A leucine at the end of a helix, just ahead of a pair of glycines, marked the site on the target, a vertebrate TFIIS N-terminal domain-containing protein. Beside it lay more aliphatic side chains, a polar stretch and a basic rim. Structures and outcomes alike were computed here, and none was measured.

Target sequence: MEDEVIPIAKKMDKMVQKKNAAGALDLLKELKNIPMTLELLQSTRIGTSVNAIRKQSTDEEVTSLAKSLIKSWNKLLGGPSTDKD

Starting binder, a 93-residue minibinder: SEEEFDEAIRFARKKGLHNLARRIEEMKEVAEVADEDDDFTDFIATFLRAIKNALKSGGSDAALKELERKVRVAFDMYGDDFDELKKKKKKKQ

The binder's helix 3 lay against that leucine, target Leu77, while helix 4 spanned the site from target Leu38 to Lys55. Each variant carried replacements in the binder and was compared with the parent, the best design up to that point.

## Variant 1

Variant V73G + D76W behaved as a severely compromised binder in the prediction, with no reliable pose. In the parent's helix 4, Val73 had nestled against target Leu38, Gln42 and Leu77, while Asp76 paired with target Arg45 and hydrogen-bonded to Thr48. Glycine removed a nonpolar side chain and tryptophan exchanged charge for bulk; either could have been responsible.

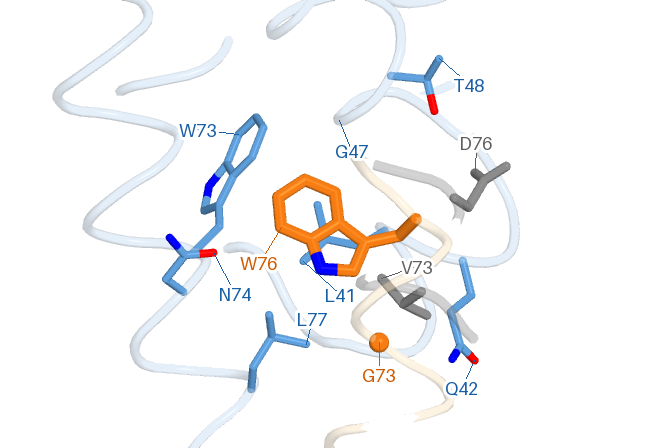
D76W + V73G near target Gln42, Thr48 and Leu77, with old side chains gray, new ones orange and target residues blue. In every panel, a dashed line is a polar contact in that particular model; a bond that most other predictions lack is treated as absent in the text.

## Variant 2

Following F43Y + F47L, predicted binding was essentially unaltered, and the parent stayed. On binder helix 3, Tyr43 rested against target Asn74 and Leu77 as phenylalanine had, and Leu47 still only grazed Leu77. Binder Thr46 lost touch with target Gly78. Keeping an aromatic ring at 43 probably preserved the fit.

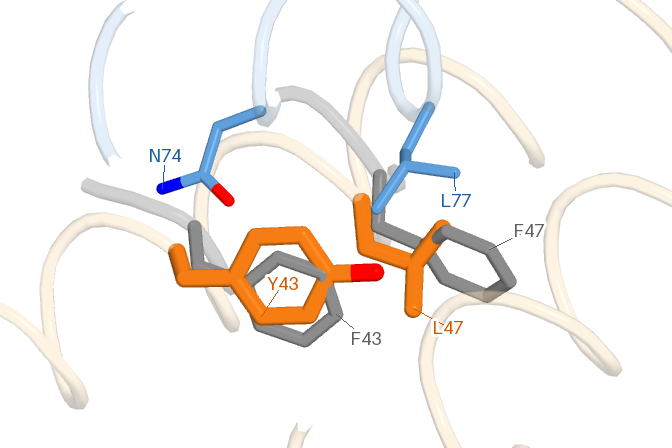
F43Y + F47L beside target Asn74 and Leu77.

## Variant 3

D42E + R69Y + A74P + M77L seemed to hurt modelled binding badly, leaving no dependable pose. Binder Arg69 had hydrogen-bonded to target Gln42, and binder Met77 had covered target Gly47; positions 42 and 74 had made little or no contact. Proline inside helix 4 was a plausible culprit, since it interrupts backbone hydrogen bonding, but it was not tested alone.

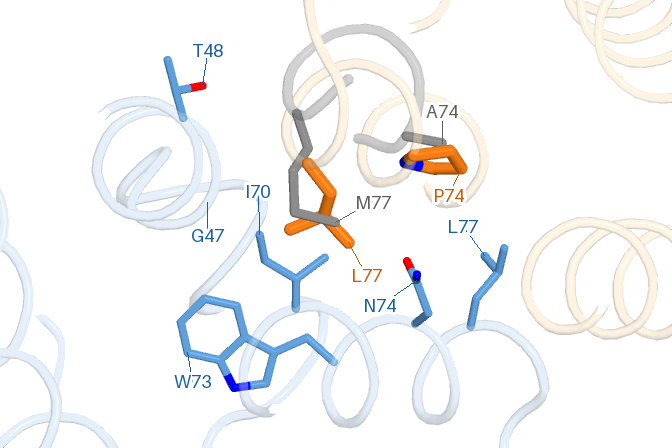
M77L + A74P near target Gly47, Asn74 and Leu77.

## Variant 4

With K70R + D81E, recognition was expected to continue much as before, so the parent was retained. Binder Arg70 still lay along target Leu38 and Leu77 but lacked the lysine's hydrogen bond to the Gly79 backbone. Binder Glu81 kept the links to target Asn51 and Arg54, though it touched Lys55 without a salt bridge. Both replacements conserved charge, which may explain the tolerance.

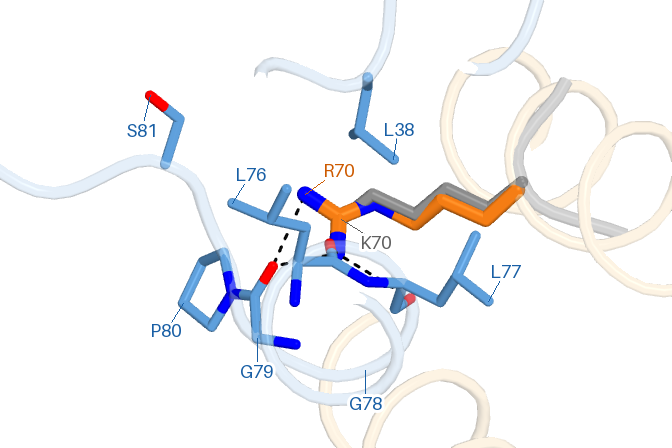
K70R beside target Leu38, Leu77 and Gly79.

## Variant 5

For R49T + R72A, the predicted outcome was no real change in affinity, and neither was kept. Binder position 49, on helix 3, made no lasting contact either way, and Ala72, on helix 4, lost only a glancing touch with target Gln42. Binder Val73 additionally reached target Leu41. Both arginines appeared peripheral.

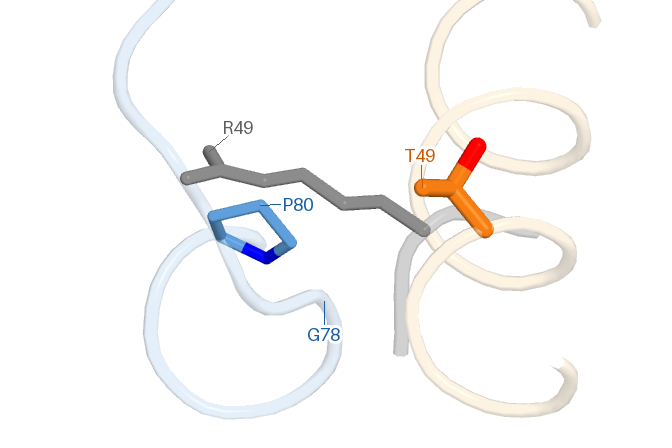
R49T near target Gly78 and Pro80.

## Variant 6

Computationally, the binder carrying D39N + F43L + M77H + E84L bound far less favorably than the parent, and no trustworthy pose emerged. Binder Asp39 had formed salt bridges with target Lys67 and Lys71, and binder Glu84 with target Lys55. Both charges vanished, along with the ring at 43 and the methionine over target Gly47, so the blame could not be apportioned.

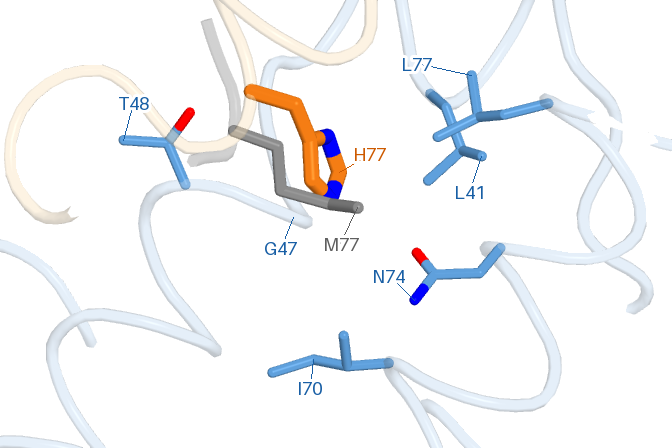
M77H near target Gly47, Ile70 and Asn74.

## Variant 7

Variant D76E + Y78H behaved as the parent's equivalent in the model and was set aside. Binder Glu76 held target Thr48 only through its backbone and lost the salt bridge to Arg45. Binder His78 preserved the tyrosine's hydrogen bond to target Asn74 but no longer reached Ile70. These contacts were either dispensable or offset in some unseen way.

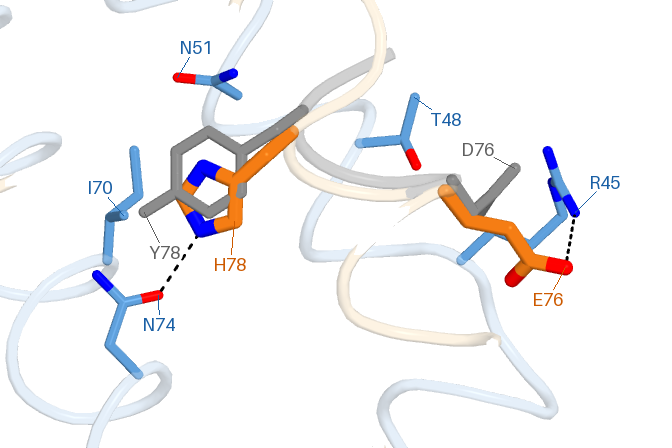
Y78H + D76E among target Arg45, Thr48, Ile70 and Asn74.

## Variant 8

Following D39F + T46H + V73N + Y78L, predicted binding was reduced. Binder Phe39 spread over target Arg54, Lys67, Ile70 and Lys71 without salt bridges, and binder His46 gained a hydrogen bond to target Asn74 while Leu78 lost one. Binder Asn73 let go of target Leu38, and the Asp76 pairing with target Arg45 disappeared. The new contacts apparently could not repay the lost charge pairs and nonpolar fit.

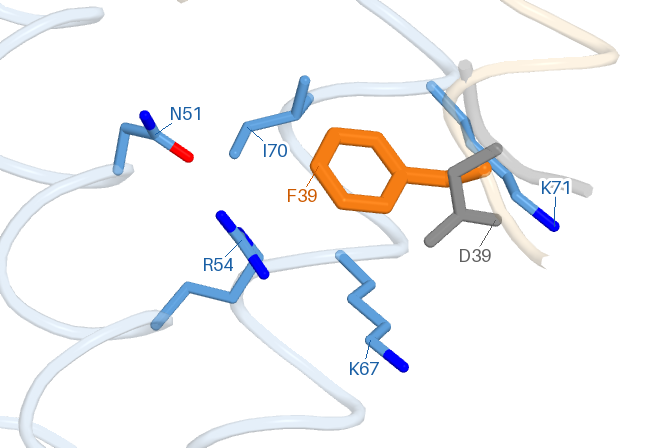
D39F among target Arg54, Lys67, Ile70 and Lys71.

## Variant 9

A50H + N53D seemed to help modelled binding, and this variant became the parent. On binder helix 3, His50 sat against target Gly78 as alanine had, Asp53 stayed clear of the target, and Thr46 shifted from target Gly78 to Gly79. A larger side chain might cover exposed glycine backbone better, but the contacts did not clearly explain the gain.

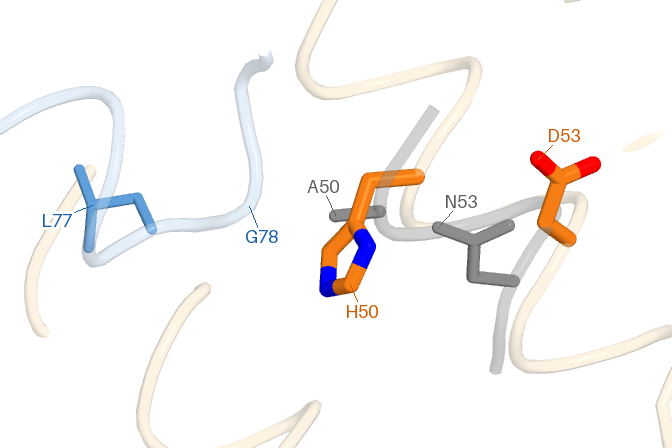
A50H + N53D near target Leu77 and Gly78.

## Variant 10

With Y78H + D80G, recognition was expected to improve, and both were carried forward. Binder His78 again kept the hydrogen bond to target Asn74 and gave up Ile70. Binder position 80 only brushed target Lys55, before and after, and Thr46 left target Gly79. No new contact accounted for the result, and because Y78H had been neutral with another partner, neither replacement could take sole credit.

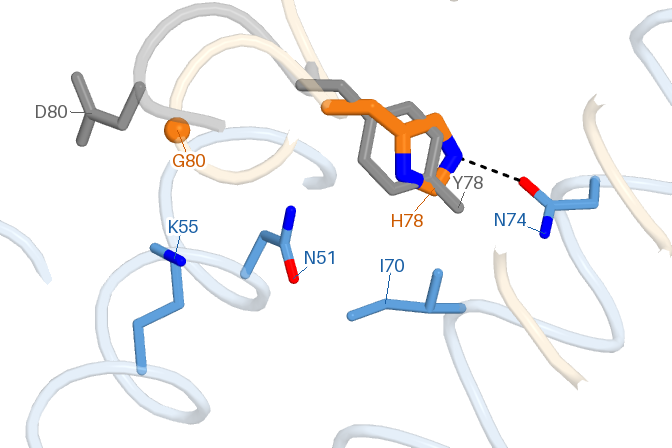
Y78H + D80G near target Lys55, Ile70 and Asn74.

## Variant 11

For E66M + K70R, the predicted outcome was a loss of affinity. On binder helix 4, Met66 lay more fully against target Leu38 than glutamate had, while Arg70 retained target Leu38 and Leu77. The contacts offered no explanation. K70R had been tolerated in variant 4, which cast suspicion on the methionine without isolating it.

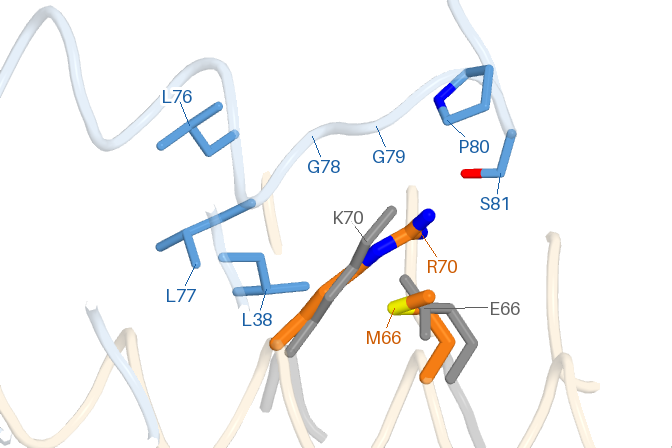
K70R + E66M near target Leu38 and Leu77.

## Variant 12

Computationally, the binder carrying F43H + H50S bound much less favorably than the parent. Binder His43 gained a hydrogen bond to target Asn74 but lost Leu77, while Ser50 still touched target Gly78. Binder Asp76 also lost a hydrogen bond to target Thr48. A small polar ring probably suited the leucine less than phenylalanine or tyrosine did, though shrinking position 50 may have contributed.

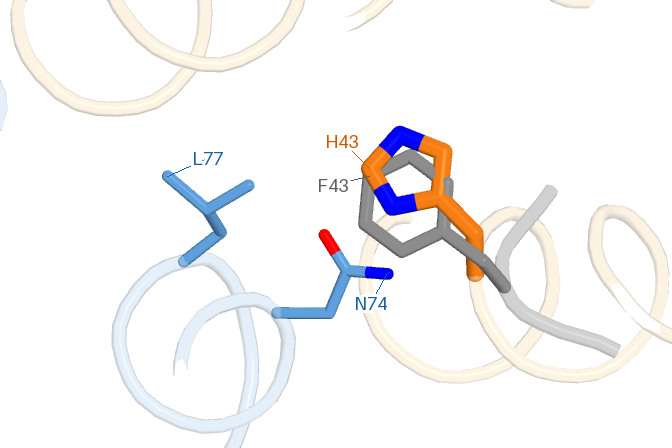
F43H beside target Asn74 and Leu77.

## Variant 13

Variant D39K + E66R behaved as a heavily compromised binder in the prediction. Binder Lys39 lost the aspartate's salt bridge to target Lys71, and Arg66 found no stable partner. Elsewhere, binder His50 and Met77 gained contacts, but Phe43 left target Asn74 and Asp81 lost its hydrogen bond to target Asn51. Repulsion between Lys39 and the target's lysines was a likely cause.

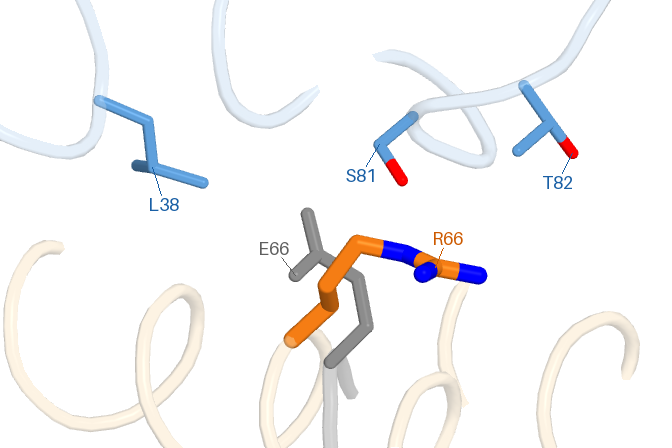
E66R near target Leu38, Ser81 and Thr82.

## Variant 14

Following A63Q + E66R, predicted binding was enhanced, giving a new parent. Binder Gln63, on helix 4, made no lasting contact, but Arg66 now leaned on target Leu38, which glutamate had only skimmed. Arginine offers an aliphatic stem and a charge suited to nearby target Glu39. Its presence here pointed to D39K as the main liability in variant 13.

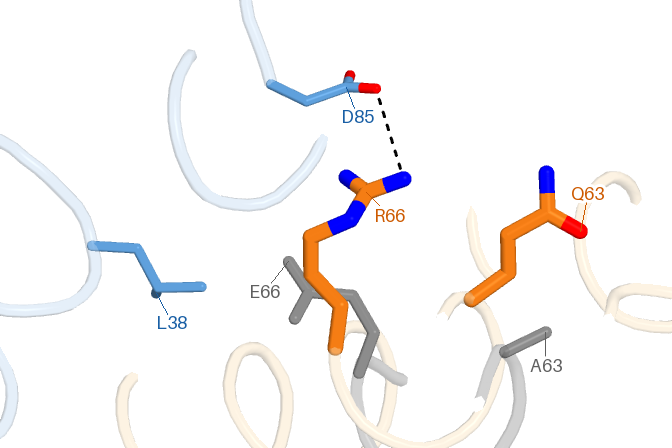
E66R + A63Q near target Leu38 and Asp85.

## Variant 15

A45F + A62G + M77Q + K91A seemed to help modelled binding, and all four were adopted. Binder positions 45, 62 and 91 remained away from the target. Binder Gln77 kept the methionine's contact with target Gly47 and its backbone hydrogen bond to Asn51, and its amide added a hydrogen bond to Asn74. That bond was the most visible explanation, although indirect effects of the other replacements remained possible.

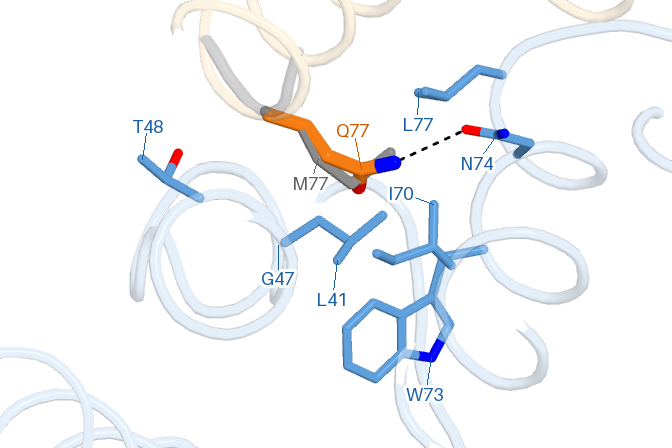
M77Q among target Gly47, Asn74 and Leu77.

## Variant 16

With R66W + R69K, recognition was expected to deteriorate sharply. In the parent, both binder arginines touched target Leu38 and formed salt bridges with Glu39. Binder Trp66 kept Leu38 and hydrogen-bonded to target Ser81 but forfeited its salt bridge. Binder Lys69 kept its own but lost the hydrogen bond to target Gln42. Contact with the leucine was apparently insufficient without these polar links.

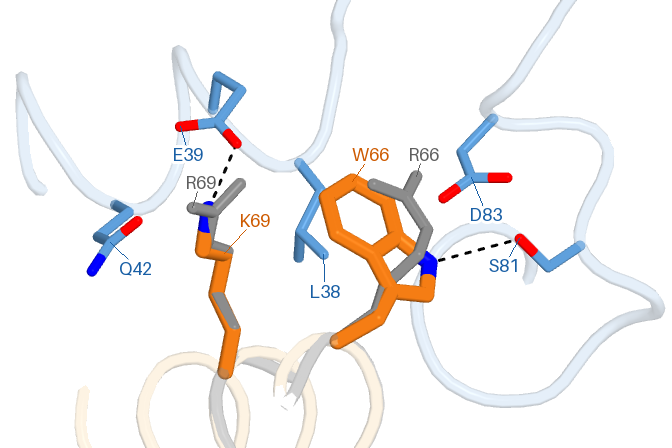
R69K + R66W near target Leu38, Glu39, Gln42 and Ser81.

## The resulting design

Variant 15 was the best overall, predicted to bind far better than the start and with a confidently modelled interface. It carried A45F + A50H + N53D + A62G + A63Q + E66R + M77Q + Y78H + D80G + K91A.

Final binder: SEEEFDEAIRFARKKGLHNLARRIEEMKEVAEVADEDDDFTDFIFTFLRHIKDALKSGGSDGQLKRLERKVRVAFDQHGGDFDELKKKKKAKQ

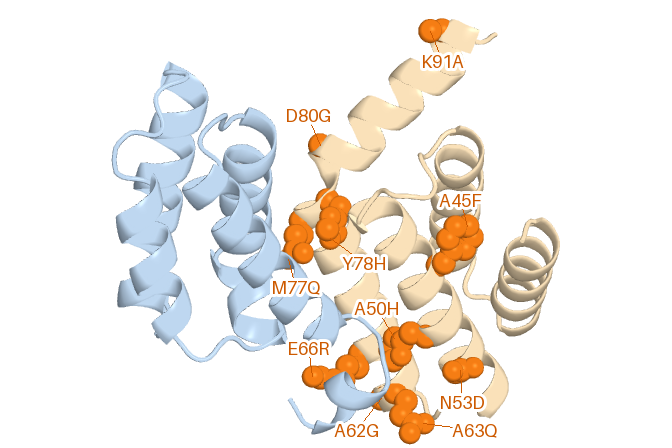
The final complex, with the target pale blue, the binder pale orange and side chains that differ from the start as orange spheres.

## What the predictions favored

Because replacements always came in groups, these preferences were inferences. At the center, the predictions favored nonpolar cover for target Leu38, Leu41 and Leu77, supplied by binder Val73, the stem of Lys70, Phe47 and a phenylalanine or tyrosine at 43. Binder His50 covered target Gly78, and Gln77 and His78 offered hydrogen bonds to target Asn74.

Around this center, they favored complementary charge. Binder arginines at 66 and 69 faced target Glu39, with Arg69 also bonding to Gln42. Binder acids faced the basic rim: Asp39 toward target Lys67 and Lys71, Asp81 toward Arg54 and Lys55, Glu84 toward Lys55, and Asp76 toward Arg45. Glutamate was tolerated at 76 and 81.

The predictions disfavored designs with a neutral or positive residue at binder position 39, glycine or asparagine at 73, leucine or histidine at 43, methionine or tryptophan at 66, a replaced Arg69, tryptophan at 76, or proline within helix 4. Added contacts offered little protection when charge pairing or the cover over target Leu77 was lost.